Side-chain recognition between a minibinder and TusD

The target is the sulfurtransferase complex subunit TusD.

Target sequence: MKIGVMVLEGPYQHQAADSAYHFVKAALARGHEITGIFLFTDGVNLANRFISPPGERNLSEMYDELAGQGIDVVACTACAKFRGMKRDLAAANIRLSGLGSLAEMLQNSDRFVTFGD

Starting minibinder sequence: AAPPITEEELREILRRLLSGQRVLKVEGLEVFPVKRPGGRLFVRVPRRATREQIEKLIELEEP

The two are predicted to dock like this:
Amino acid sequence: MKIGVMVLEGPYQHQAADSAYHFVKAALARGHEITGIFLFTDGVNLANRFISPPGERNLSEMYDELAGQGIDVVACTACAKFRGMKRDLAAANIRLSGLGSLAEMLQNSDRFVTFGD
Amino acid sequence: AAPPITEEELREILRRLLSGQRVLKVEGLEVFPVKRPGGRLFVRVPRRATREQIEKLIELEEP
Repeated sequence: MKIGVMVLEGPYQHQAADSAYHFVKAALARGHEITGIFLFTDGVNLANRFISPPGERNLSEMYDELAGQGIDVVACTACAKFRGMKRDLAAANIRLSGLGSLAEMLQNSDRFVTFGD
Repeated sequence: AAPPITEEELREILRRLLSGQRVLKVEGLEVFPVKRPGGRLFVRVPRRATREQIEKLIELEEP
């Protein structure tokens, strides 16, 4: 099955980033394809490699690892502009792109799952 | 091959995914099937979903 994911909440706010990561790993373990992960609204901050609090897992590294494995991980460009999130701050394998990428993920997915509020 | 999602369709999908309104509730999950060729299933996960509920998303059948 082809599955797309959207994350609406930034790192360390609530469960959304952890829940989405767990879901993606579980789906891959079951042989499903992840068409992409779209980081929207506050979720764009998950791309920021400099958000690395001591004593916590670095969530941006976890999402960058997924991107390095070939999953299309995209932070929404417009949302990033509202939050001061820029290419220079973003993890190496995470793309900054617009809603066209979201539309492609939606088009290519049998199921689309959104985490966060 | 299904036709590309239009800008209007994308805006409507986003509105439904981002709204607080529930369409259907399956195992504590908000689900809204999109009526189109292929029958896409859109799911929104509640803020406090358990790992068990999250894993059930993989097993959900088309309603």

Nothing here is measured: all structures and effects on binding are computational predictions.

The first variant carries p.Arg40Gln and is predicted to bind better than the starting design, which cannot be placed reliably on TusD. Gln40, in the binder's third strand, hydrogen-bonds to the backbone of target Leu106, Gln107 and Ser109. A neutral amide can both donate and accept hydrogen bonds, and may fit here better than the longer, charged arginine. This variant becomes the parent, the best design so far, on which further mutations are made and judged.

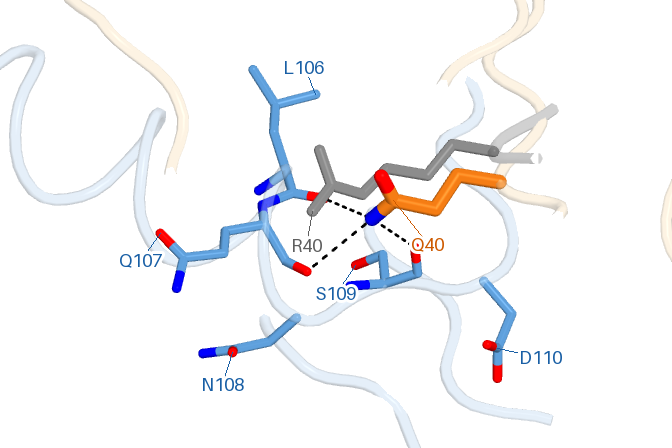
Binder p.Arg40Gln, with the old side chain in gray, the new one in orange and target residues Leu106 to Asp110 in blue. Here and below, any dashes link polar atoms that lie close in one sampled model; the discussion ignores those that don't recur across predictions.

Combining p.Ile13Val and p.Arg47Tyr leaves computed binding about the same. In the binder's first helix, valine touches target Leu106 as isoleucine does. Tyrosine at loop position 47 still lies against target His14 and Asp117, but gives up arginine's hydrogen bonds and its salt bridges to Glu9 and Asp117. Gains elsewhere, including binder Ile5 against target Ala103, may compensate. The parent is kept.

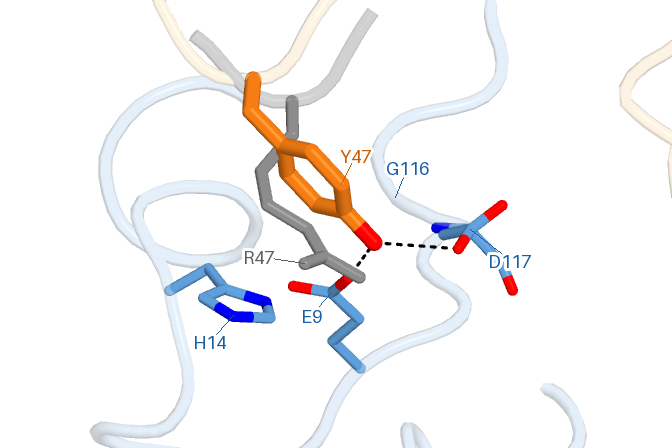
Binder p.Arg47Tyr with target Glu9, His14, Gly116 and Asp117.

The pair p.Gln40Asn and p.Lys56Ile is expected to reduce affinity and is dropped. No dependable binding arrangement emerges. Asparagine is a methylene shorter than glutamine and may fail to reach the target backbone. Binder Lys56, in the second helix, has no lasting target contact, but its replacement could also contribute.

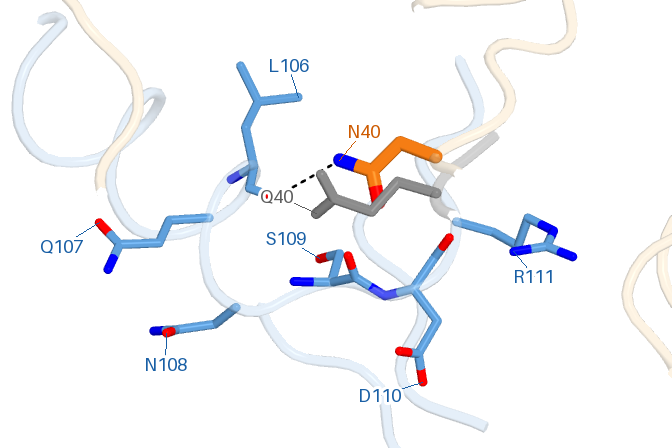
Binder p.Gln40Asn beside target residues Leu106 to Arg111.

With p.Leu41Lys and p.Ile54Phe, computed binding goes down and the binder's placement becomes uncertain. In the parent, Leu41 pairs its backbone with target Asp110 and Phe112 and rests against Arg111, while Ile54 in the second helix meets target Ser19, Phe23 and Phe115. Lysine might be repelled by the arginine, or phenylalanine might crowd the aromatic patch. Neither is retained.

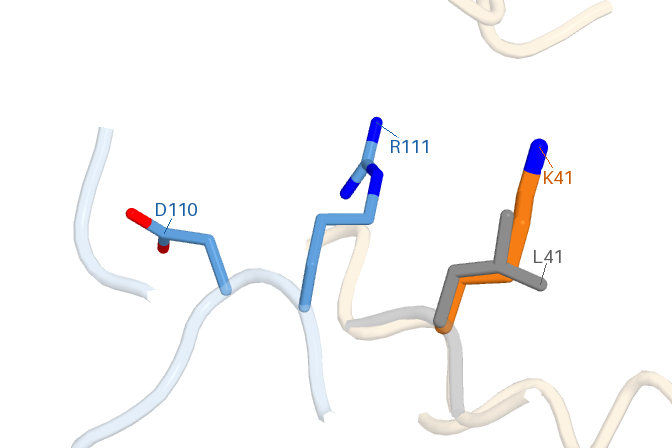
Binder p.Leu41Lys with target Asp110 and Arg111.

Introducing p.Gly39Glu with p.Glu59Asp is computed to be unfavorable, and the parent stands. The variant gives no trustworthy complex. Both positions lie in binder loops: Gly39 makes a backbone hydrogen bond to target Arg111, whereas Glu59 only grazes target Arg30. The loop may need glycine's conformational freedom, though the two effects cannot be separated.

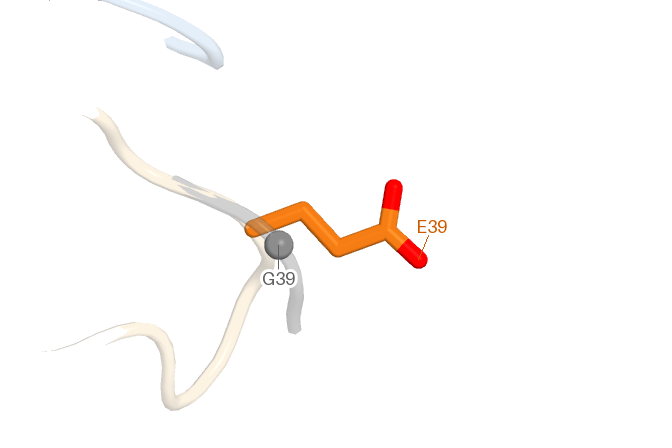
Binder p.Gly39Glu, with no target residue near enough to draw.

On its own, p.Arg47Gln makes no appreciable difference to predicted binding and is not adopted. Glutamine stays against target His14 and hydrogen-bonds to Asp117, while the salt bridges to Glu9 and Asp117 disappear. In this parent, a long neutral side chain apparently serves about as well as a positive one.

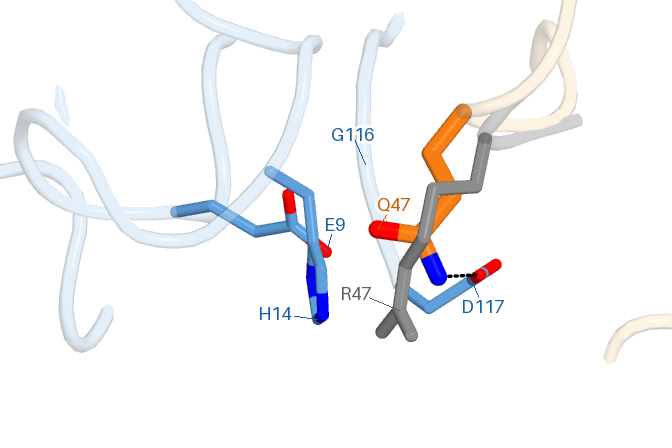
Binder p.Arg47Gln among target Glu9, His14, Gly116 and Asp117.

The mutation p.Leu18Phe is expected to enhance affinity. Leucine at this position in the binder's first helix contacts target Leu8; phenylalanine keeps that contact and also reaches target Phe40. The larger aromatic side chain probably covers more nonpolar surface. Phe18 is carried forward.

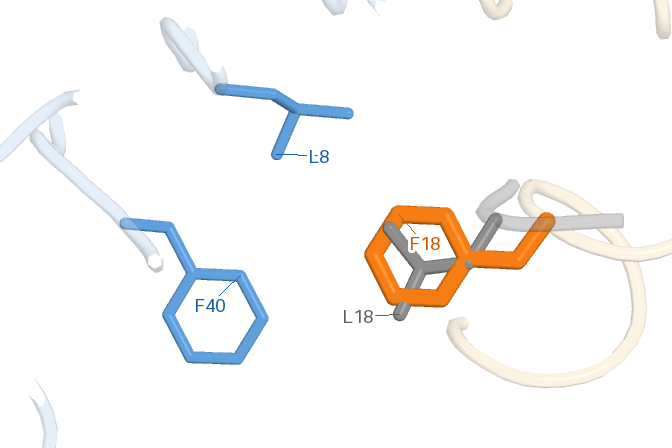
Binder p.Leu18Phe with target Leu8 and Phe40.

When p.Glu7Arg and p.Pro37Ser are made together, computed binding goes up, and both enter the parent. Neither position, in the binder's first helix and second strand respectively, has a persistent target contact before or after. Binder Arg47 exchanges packing against target Asp117 for a backbone hydrogen bond to it, but the contacts offer no clear explanation for the gain.

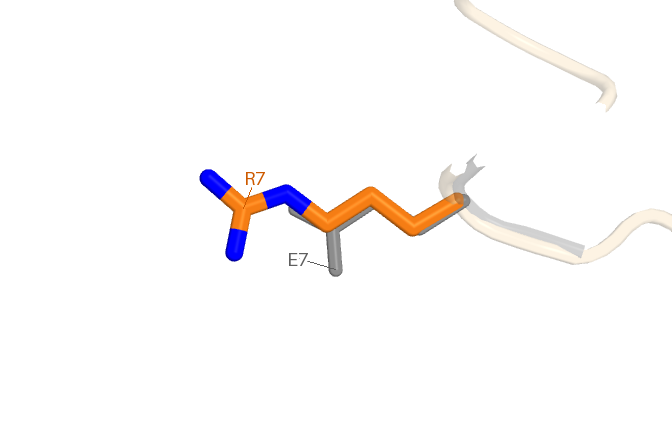
Binder p.Glu7Arg, with no target residue within drawing distance.

A variant bearing p.Gly38Pro, p.Arg48Gly and p.Glu62Ala is predicted to bind better and becomes the parent. All three lie in binder loops. Position 38 stays free of the target, position 48 loses a glancing contact with target Gln15, and Ala62 brushes target Arg111. Elsewhere, binder Ile5 and Arg47 gain packing against target Ala103 and Asp117, respectively. The benefit may be indirect and cannot be assigned to one mutation.

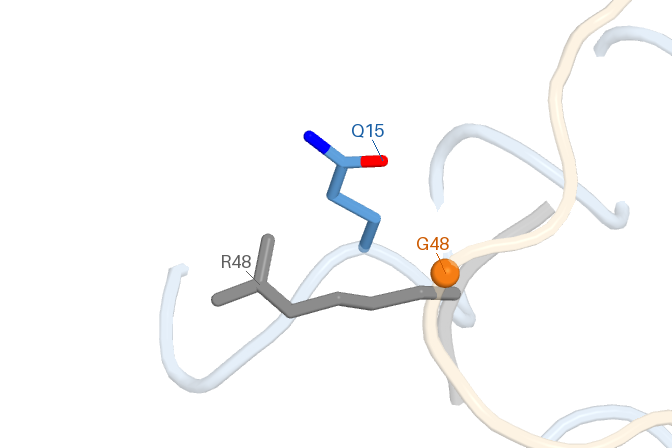
Binder p.Arg48Gly with target Gln15.

The combination of p.Val43Ile and p.Ala62Glu is computed to be favorable, and both are kept. In the binder's third strand, Ile43 preserves valine's backbone hydrogen bonds with target Phe112 and Thr114 and its packing against Val113. The restored Glu62, like alanine, only skims target Arg111. Isoleucine may fill the space more snugly, but the unchanged contacts leave the cause open.

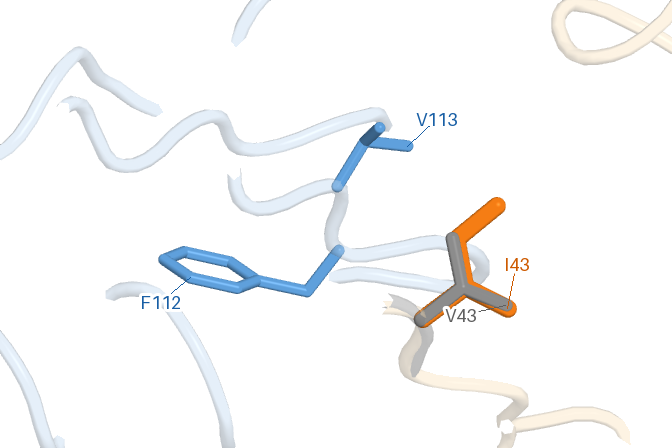
Binder p.Val43Ile with target Phe112 and Val113.

Together, p.Val45Lys, p.Arg51His and p.Leu60Asp are expected to reduce affinity greatly. The complex is no longer well defined, and the variant is discarded. In the parent, Val45 pairs its backbone with target Thr114 and lies against Phe115, Arg51 in the second helix leans on target His22, and the loop backbone at Leu60 bonds to target Arg111. Placing a charged lysine against the nonpolar ring of Phe115 is one plausible cost.

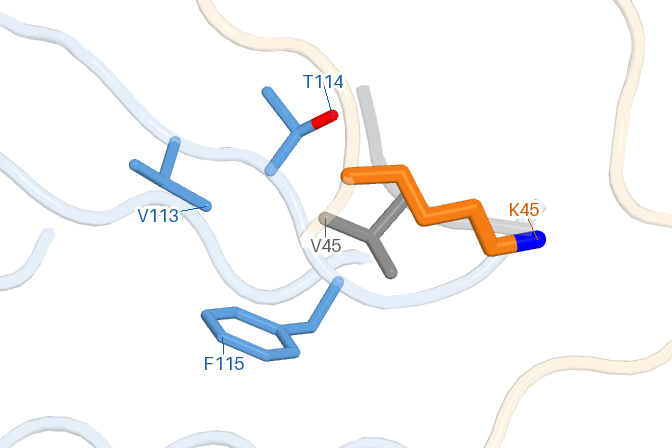
Binder p.Val45Lys with target Val113, Thr114 and Phe115.

With p.Ala2Gly, p.Gln40Met and p.Ile58Met, computed binding goes down sharply, so the parent is unchanged. Binder position 2 remains marginal to the interface. Met40 touches target Leu106 and Asp110 but cannot reproduce glutamine's hydrogen bonds. In the second helix, Met58 keeps isoleucine's contacts with target Phe23, Ala26, Ala27 and Arg30 and adds Ile3 and His32, while packing elsewhere is both gained and lost. The missing amide is a likely contributor, and wider contact evidently need not mean better predicted binding.

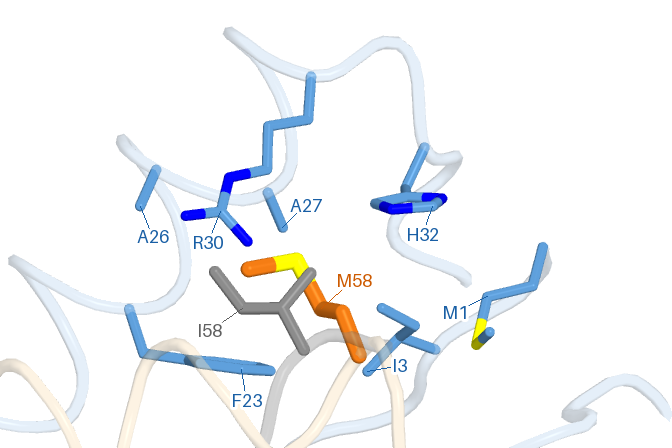
Binder p.Ile58Met with target residues including Ile3, Phe23, Arg30 and His32.

The variant containing p.Phe42Leu, p.Val45Gln and p.Arg47His is predicted to bind far worse. It finds no reliable position on TusD and is set aside. The mutations remove the binder ring that lies against target Leu106 and Phe112, put a polar amide where valine meets target Phe115, and replace the arginine that bridges to target Glu9 and Asp117. Weakened nonpolar packing along the third strand may account for much of the loss.

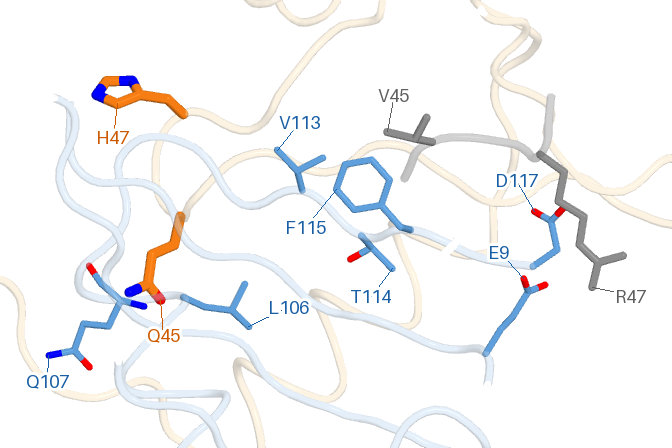
Binder p.Val45Gln and p.Arg47His, laid onto the parent's pose, with target residues including Glu9, Thr114, Phe115 and Asp117.

Pairing p.Gly39Leu with p.Glu55Gly is computed to be strongly unfavorable. The binding geometry becomes uncertain, and neither is kept. The parent's Glu55, in the second helix, hydrogen-bonds to target His22 and forms a salt bridge with Arg30. Glycine removes that side chain and tends to destabilize helices. Leucine at binder position 39, like glutamate earlier, may also restrict the loop that bonds to target Arg111.

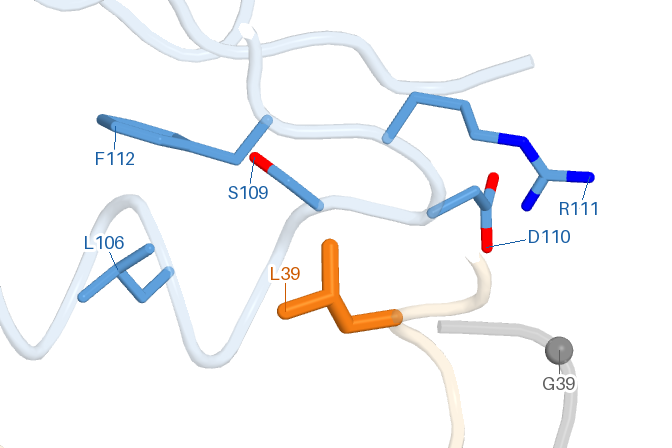
Binder p.Gly39Leu, laid onto the parent's pose, with target Leu106 and Ser109 to Phe112.

For p.Phe18Leu with p.Leu41Lys, computed binding goes down steeply, and the parent is retained. Binder Leu18 still touches target Leu8, and Lys41 keeps the backbone pairing and the contact with target Arg111, so the contacts explain little. The variant does undo an earlier favorable mutation and place a positive charge beside an arginine, and both changes may contribute.

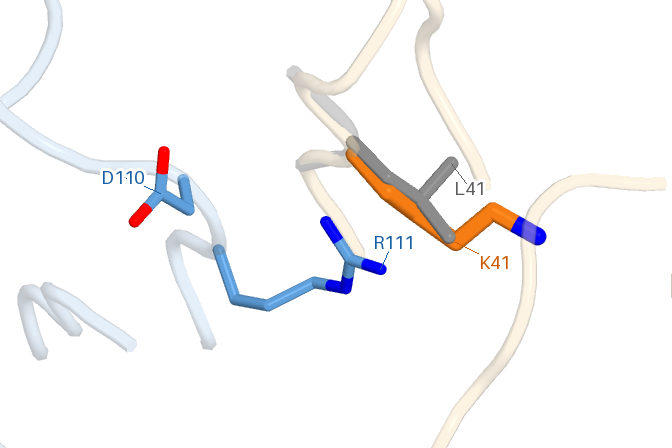
Binder p.Leu41Lys beside target Asp110 and Arg111.

The single mutation p.Arg47Asn is expected to reduce affinity and is not carried forward. Asparagine replaces the salt bridges to target Glu9 and Asp117 with hydrogen bonds and sits against His14 and Asp117. Loss of charge is an incomplete explanation, since glutamine and tyrosine are tolerated in an earlier parent. The shorter side chain may fit less comfortably, or the loop, which now contains Gly48, may depend more on arginine.

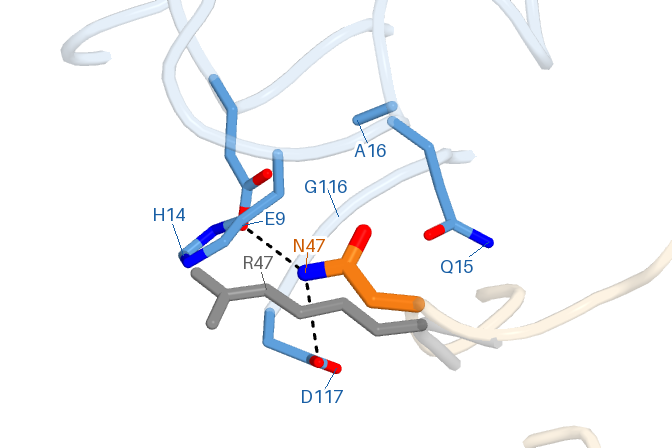
Binder p.Arg47Asn with target residues including Glu9, His14 and Asp117.

With p.Glu62Arg, the design is predicted to bind worse, so glutamate stays. A faint contact with target Arg111 becomes a close approach between positive charges, and binder Glu59 loses its hydrogen bond to target His32. Repulsion probably disturbs this end of the binder, even though the original residue hardly engages the target.

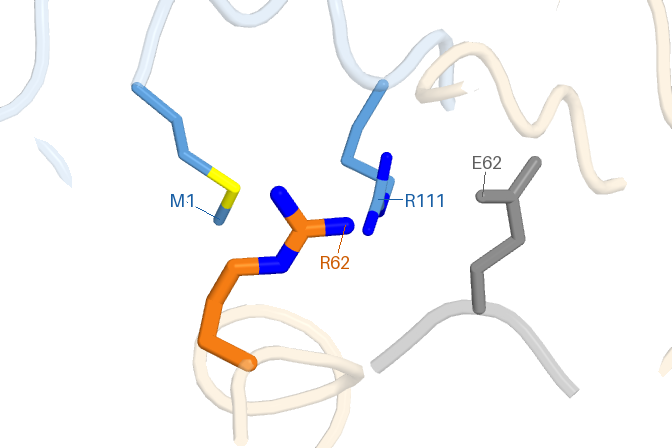
Binder p.Glu62Arg, with the parent laid onto the variant's pose, near target Met1 and Arg111.

The mutations p.Leu41Thr and p.Val45Ser are together computed to be highly unfavorable and are rejected. No credible complex is obtained. Both put smaller, hydroxyl-bearing side chains in the binder's third strand, where the parent packs against target Arg111 and Phe115. Their backbones could in principle still pair with the target, which suggests that the pairing needs support from side-chain packing.

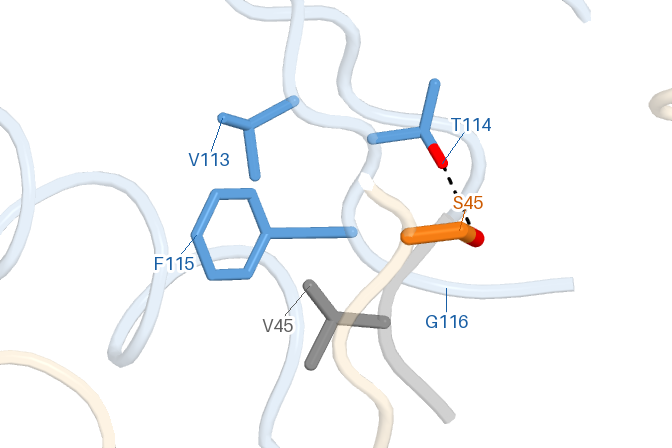
Binder p.Val45Ser with target residues Val113 to Gly116.

The best design overall is the parent established by p.Val43Ile and p.Ala62Glu. It differs from the start by p.Glu7Arg, p.Leu18Phe, p.Pro37Ser, p.Gly38Pro, p.Arg40Gln, p.Val43Ile and p.Arg48Gly. It is predicted to bind far better than the starting design, and its interface is modelled with confidence.

Final sequence: AAPPITREELREILRRLFSGQRVLKVEGLEVFPVKRSPGQLFIRVPRGATREQIEKLIELEEP

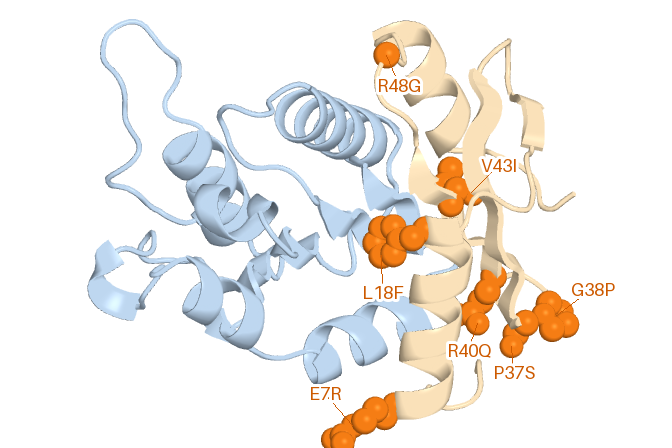
The whole final complex, with the target in pale blue, the binder in pale orange and side chains that differ from the start as orange spheres.

The predictions favor a binder whose third strand pairs with the TusD backbone at Asp110, Phe112 and Thr114. On the binder, this strand carries nonpolar Leu41, Phe42, Ile43 and Val45, preceded by a glutamine at position 40 whose amide reaches the target backbone. The first helix adds Leu10 and Leu14 against target Leu102, and an aromatic residue at position 18 against target Leu8. The second helix sets aliphatic Ile54 and Ile58 against target Phe23, and acidic Glu55 against target His22 and Arg30. Binder Arg44 and Arg47 meet the negative charge of target Asp117, although glutamine can serve at position 47 in an earlier parent.

The predictions disfavor asparagine at binder position 47 and positive charge close to target Arg111. On the less direct evidence of combined mutations, they also argue against polar side chains at binder positions 41 and 45, and against replacing Gly39, Gln40 or Glu55.